Interviewer: What chemical problem does this site pose?

Designer: The target, a NUDIX domain-containing protein from Alphaproteobacteria, presents a strand rich in alanine, flanked by loops that mix leucines with charged residues. A binder has to satisfy backbone hydrogen-bonding groups, cover nonpolar surface and accommodate both signs of charge. All structures and binding outcomes here come from computational prediction, not laboratory measurement.

Interviewer: The target sequence is: MTRSYPDRPIVAVGVVVLDGERVLLVRRARAPKAGQWSLPGGAQHLGETAREAAAREVREETGLDVAVGGLIDVVDYVDHDGNGAVRHHYTLIDYWARPNGRRLLQAADDAAAAAWFDPDGLDNLALWDETRRVIALARLKAAKAAAS

The starting design, a 93-residue minibinder, is: GRYEVVIRYLDGDDDEQQNVINIDADDDDDDDDDELEEELERIKREGVRDFRRDLRRQGVSEEEIRRVRVNEIAERIGDGVYRITIEIFVRRR

How does it sit?

Designer: Its third strand pairs with the target strand around Ala114, while its first helix lies against the target loop carrying Arg102 and Leu104. Each variant is compared with the incumbent, the best design so far.

Interviewer: The binder's Arg76, on the third strand, hydrogen-bonds to the backbone of target Ala107 and Ala111 and pairs backbone to backbone with Ala112. How does R76Q look for binding?

Designer: Unremarkable, with predicted binding about unchanged, so the starting design stays. Gln76 keeps only the Ala112 pairing. The other hydrogen bonds appear dispensable in this setting.

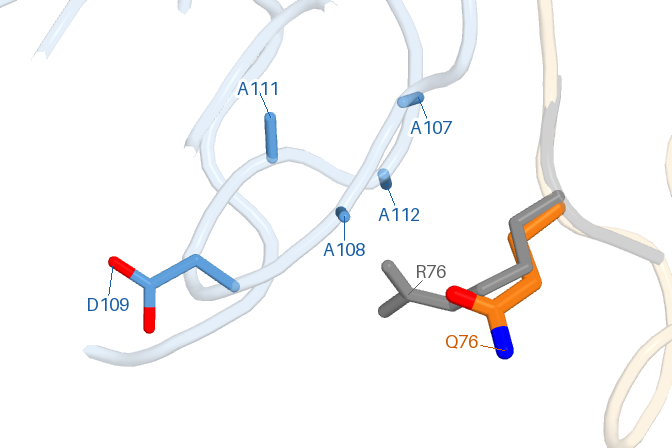
R76Q near target Ala107, Ala111 and Ala112, with the old side chain gray, the new one orange and target residues blue. Here and below, any dashes link polar atoms that lie close in one sampled model; the text goes by what most predictions agree on, which may be fewer bonds.

Interviewer: The binder's Tyr82, on the fourth strand, rests against target Gln106. Which binds more tightly, Y82M or the incumbent?

Designer: The Y82M variant, by prediction, and it becomes the incumbent. Met82 reaches both Gln106 and Ala107. The binder's Ala74 and Arg76 also settle against that loop, although its Tyr3 and Glu37 lose touch with target Leu104. Flexible methionine probably follows the loop better than a rigid ring.

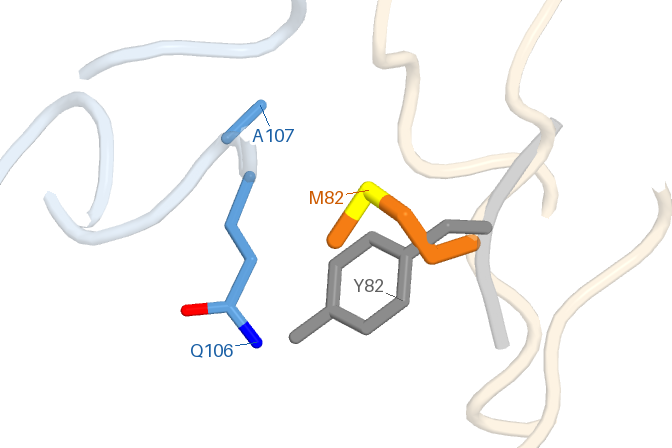
Y82M with target Gln106 and Ala107.

Interviewer: The binder's Glu72, on the third strand, touches target Leu105 and pairs with the backbone of Trp116. Will E72I let the binder engage more strongly?

Designer: No, less strongly in the prediction. Ile72 keeps the pairing but loses Leu105, and the binder's Arg69 loses its salt bridge to target Asp118. The shorter, branched side chain may give up a useful contact without gaining another.

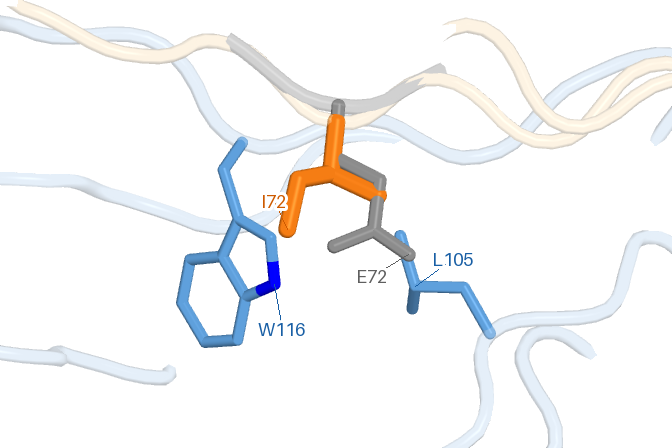
E72I with target Leu105 and Trp116.

Interviewer: The binder's Ala74, midway along that strand, nestles against target Leu105 and Gln106 and pairs with Ala114. How would you describe the impact of A74P?

Designer: Strongly negative, most likely; the prediction yields no reliable bound arrangement. Proline lacks an amide hydrogen and restricts the backbone, which presumably disrupts strand pairing.

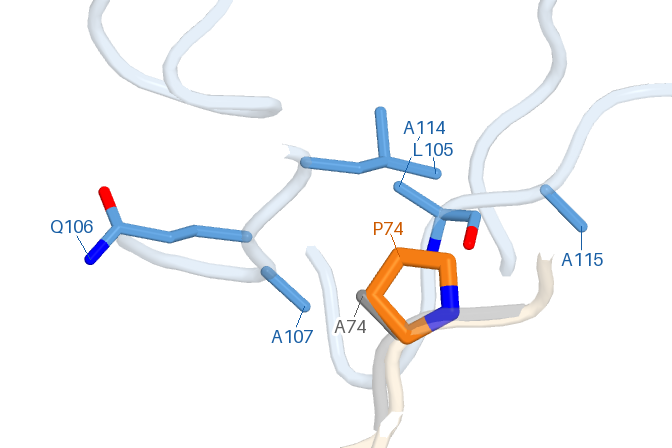
A74P overlaid on the incumbent's pose, with target Leu105, Gln106 and Ala114.

Interviewer: The binder's Arg91, in a loop, only grazes target Asp118, Asp120 and Gly121. How does R91I stack up against the incumbent?

Designer: Roughly level in predicted binding, so Arg91 stays. Ile91 leans on Asp120, while small contacts elsewhere come and go. This peripheral position seems to contribute little.

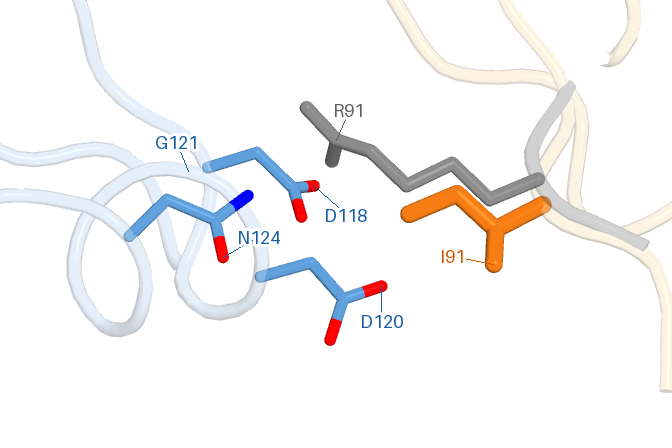
R91I with target Asp118, Asp120, Gly121 and Asn124.

Interviewer: The binder's Phe89, on the fourth strand, just brushes target Asp118. Does F89H undermine what the incumbent does well?

Designer: No, it is predicted to keep pace, and the incumbent stays. His89 is similarly distant. The binder's Arg69 loses its salt bridge to Asp118 here too, so that loss alone probably does not explain the E72I result.

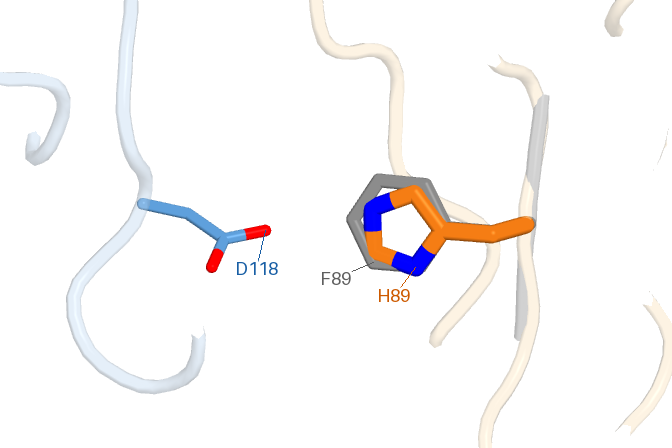
F89H with target Asp118.

Interviewer: The binder's Glu75, on the third strand, forms a salt bridge with target Arg27 and contacts Ala113. How does E75K look?

Designer: Poor; predicted binding deteriorates. Lys75 still contacts Ala113 but puts a positive charge beside Arg27. Trading attraction for repulsion is the likely cost, even though the binder's Glu37 regains its contacts with target Leu104.

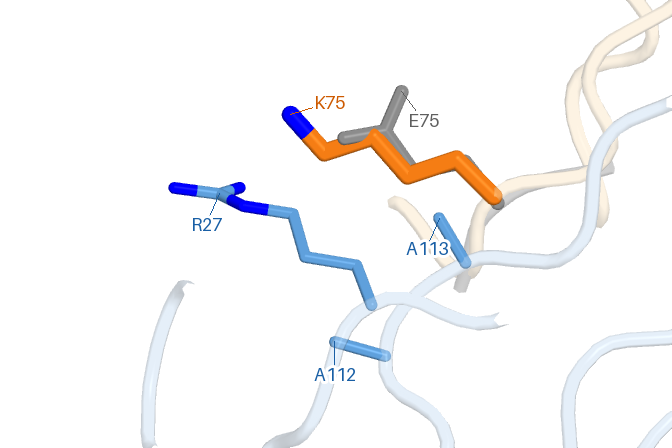
E75K with target Arg27, Ala112 and Ala113.

Interviewer: In the incumbent, Arg76 lies against target Ala107, hydrogen-bonds to the backbone of Asp109 and Ala111, and pairs with Ala112. Which binds more tightly, R76M or the incumbent?

Designer: The incumbent is predicted to. Met76 only skims Ala107 and Ala112, and the hydrogen bonds disappear. This loop may prefer a polar side chain, which would fit the tolerance of glutamine, though that variant predates Met82.

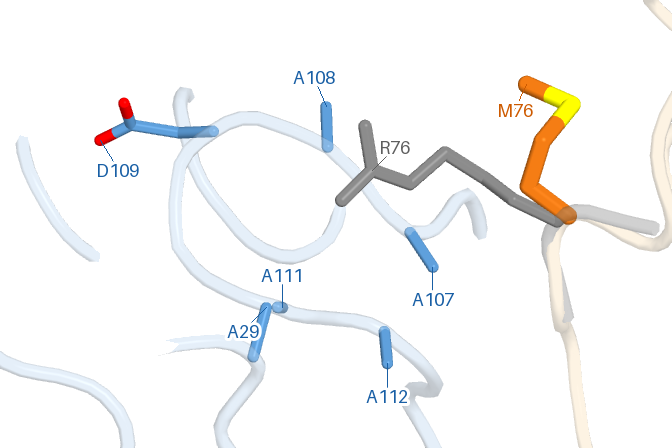
R76M with target Ala107, Asp109, Ala111 and Ala112.

Interviewer: Back to the binder's Ala74, beside target Leu105 and Gln106 and paired with Ala114. Will A74E strengthen engagement?

Designer: No, predicted binding is far weaker, and no dependable placement emerges. With no contacts to trust, I can only infer that a longer, charged side chain fits badly into the tight space by Leu105.

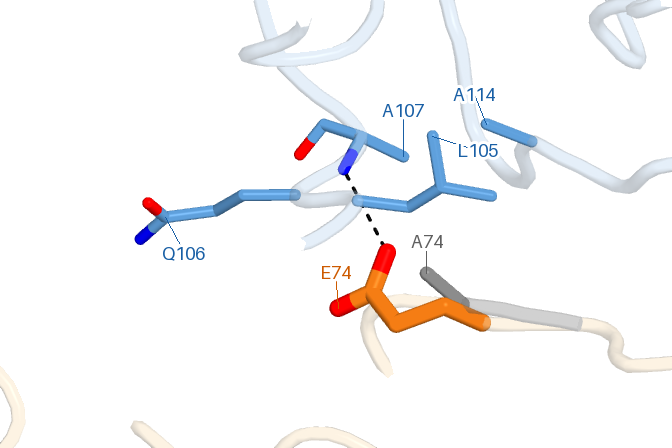
A74E with target Leu105, Gln106, Ala107 and Ala114.

Interviewer: And the impact of R76V, replacing the arginine that hydrogen-bonds to the target backbone at Asp109 and Ala111?

Designer: Negative, the prediction suggests. Val76 preserves the Ala107 contact and Ala112 pairing but loses the bonds to Asp109 and Ala111. Like methionine, it has no side-chain donor, so nonpolar contact seems an inadequate substitute.

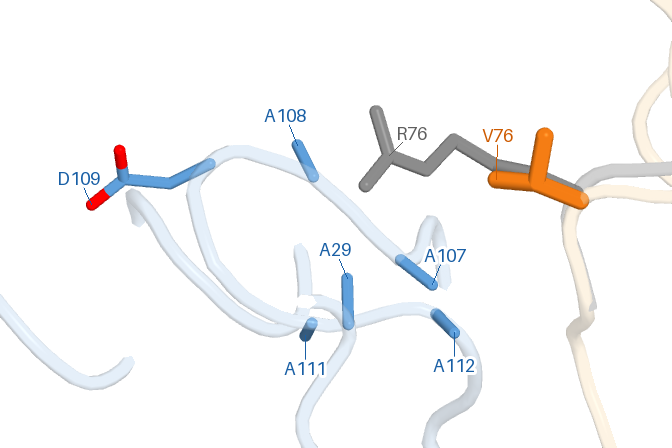
R76V with target Ala107, Asp109, Ala111 and Ala112.

Interviewer: The binder's Glu72 still touches target Leu105 and pairs with Trp116. How does E72K stack up?

Designer: Behind the incumbent in predicted binding. Lys72 retains the pairing but loses Leu105, and the binder's Glu37 slips away from target Arg103. Isoleucine also loses Leu105, so that contact may matter more in this design than charge reversal itself.

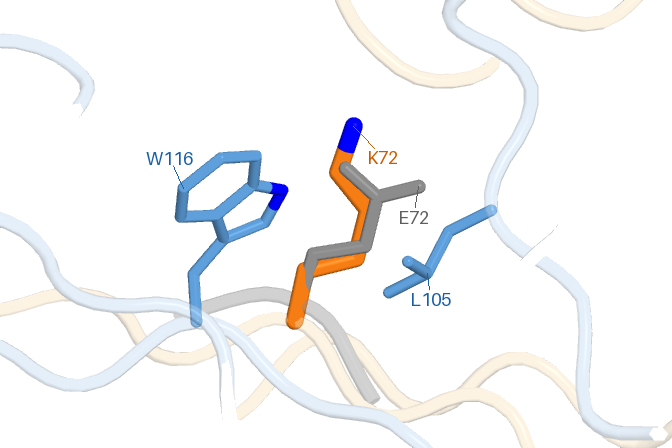
E72K with target Leu105 and Trp116.

Interviewer: Does A74V, enlarging the binder's methyl group beside target Leu105 and Gln106, undermine the incumbent?

Designer: Yes, it is predicted to. Val74 keeps those contacts and the Ala114 pairing, but the binder's Glu72 loses target Leu105 and its Arg69 loses the Asp118 salt bridge. The extra bulk may nudge the strand out of its best fit.

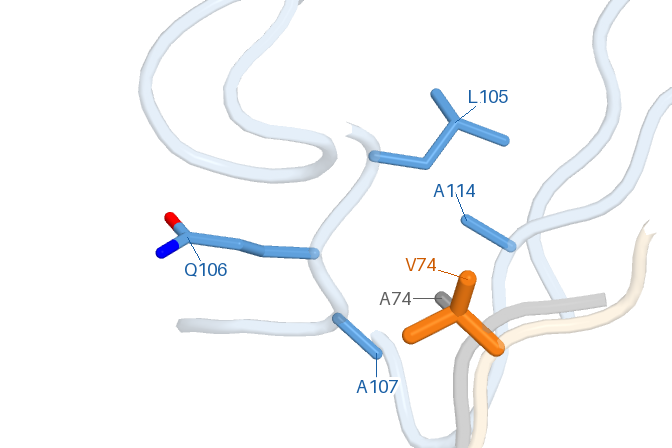
A74V with target Leu105, Gln106, Ala107 and Ala114.

Interviewer: How does A74G look, removing that methyl from beside target Leu105 and Gln106?

Designer: Poor; modelled binding weakens. Gly74 pairs with Ala114 but touches neither Leu105 nor Gln106, and renewed contacts with Leu104 do not compensate. Glycine probably leaves a gap and loosens the strand. Together, these replacements suggest a space sized for alanine.

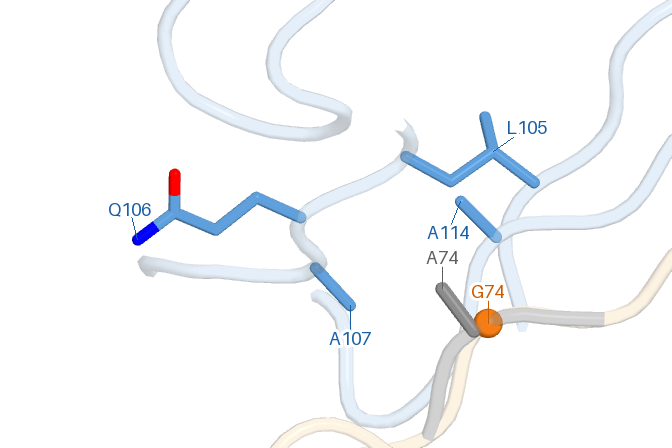
A74G with target Leu105, Gln106, Ala107 and Ala114.

Interviewer: The binder's Asp33, in the first helix, forms a salt bridge with target Arg102 and touches Leu104. Which binds more tightly, D33L or the incumbent?

Designer: The D33L variant, according to the prediction, and it takes over with Met82 retained. Leu33 lies against both Arg102 and Leu104. The binder's Asp30 and Asp34 now form salt bridges with Arg102, and its Asp27 hydrogen-bonds to Gln106, although its Glu72 loses Leu105. Leucine probably covers nonpolar surface while its neighbours handle the charge.

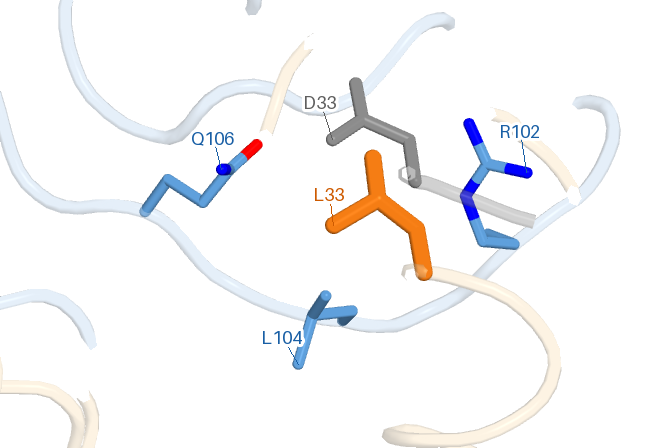
D33L with target Arg102, Leu104 and Gln106.

Interviewer: In this incumbent, Glu72 pairs with target Trp116 and also rests against it. Will E72I strengthen engagement here?

Designer: Yes, predicted binding is stronger, and Ile72 is carried forward. It keeps the same contacts, while the binder's Glu37 gains a hydrogen bond to the Leu104 backbone and its Arg76 closes against Ala112. The contacts do not fully explain the reversal. Plausibly, with no Leu105 contact left to lose, isoleucine's preference for strands and nonpolar neighbours pays off.

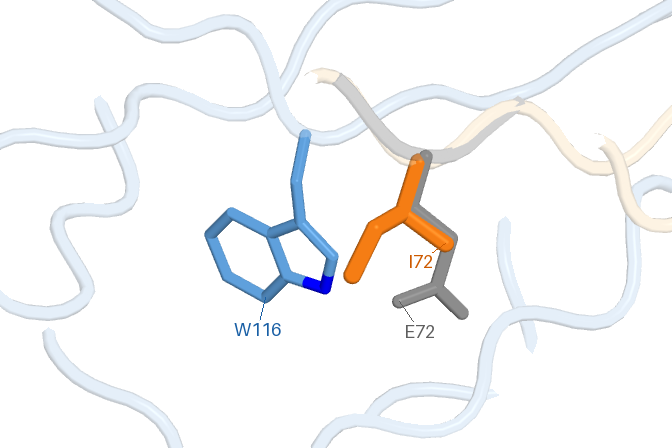
E72I with target Trp116.

Interviewer: The binder's Leu33 covers target Arg102 and Leu104. How would you describe the impact of L33A?

Designer: Strongly negative in the prediction, so leucine stays. Ala33 touches only Leu104, and the binder's Asp30, Asp34 and Glu37 all lose Arg102. Leucine's bulk probably holds that arginine where the acidic residues can reach it.

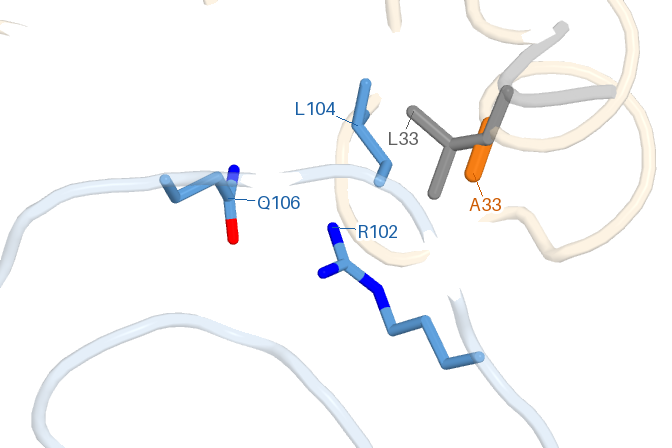
L33A with target Arg102, Leu104 and Gln106.

Interviewer: Which design is best overall?

Designer: D33L+E72I+Y82M, which is predicted to bind far better than the starting design, with a confidently modelled interface. Its sequence is: GRYEVVIRYLDGDDDEQQNVINIDADDDDDDDLDELEEELERIKREGVRDFRRDLRRQGVSEEEIRRVRVNIIAERIGDGVMRITIEIFVRRR

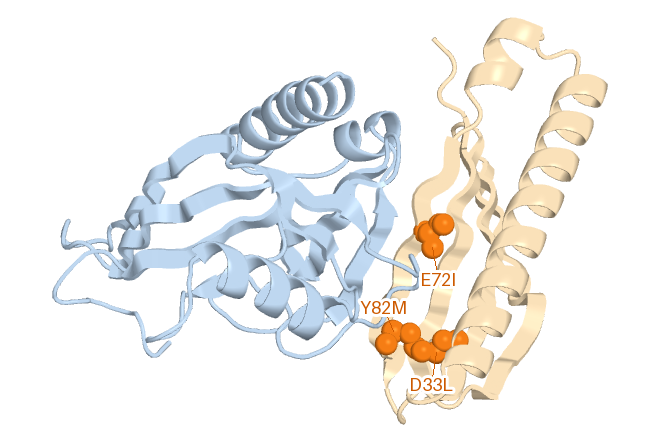
The final complex, with the target pale blue, the binder pale orange and side chains that differ from the start as orange spheres.

Interviewer: What does this target want from a binder?

Designer: The predictions favor a strand paired through binder positions 72, 74 and 76 with target Trp116, Ala114 and Ala112. Along it, they favor alanine at 74, an acid at 75 facing Arg27, and arginine at 76 bonding to the loop backbone, with glutamine tolerated in the starting design. Beside the strand, they favor flexible methionine at 82 against Gln106 and Ala107, and leucine at 33 over Arg102 and Leu104, with acidic neighbours. Isoleucine at 72 is favored only once Leu33 is present, while 89 and 91 tolerate the replacements tried.

They argue against proline, charge, extra bulk or glycine at 74, lysine at 72 or 75, nonpolar side chains at 76, and shrinking 33 to alanine.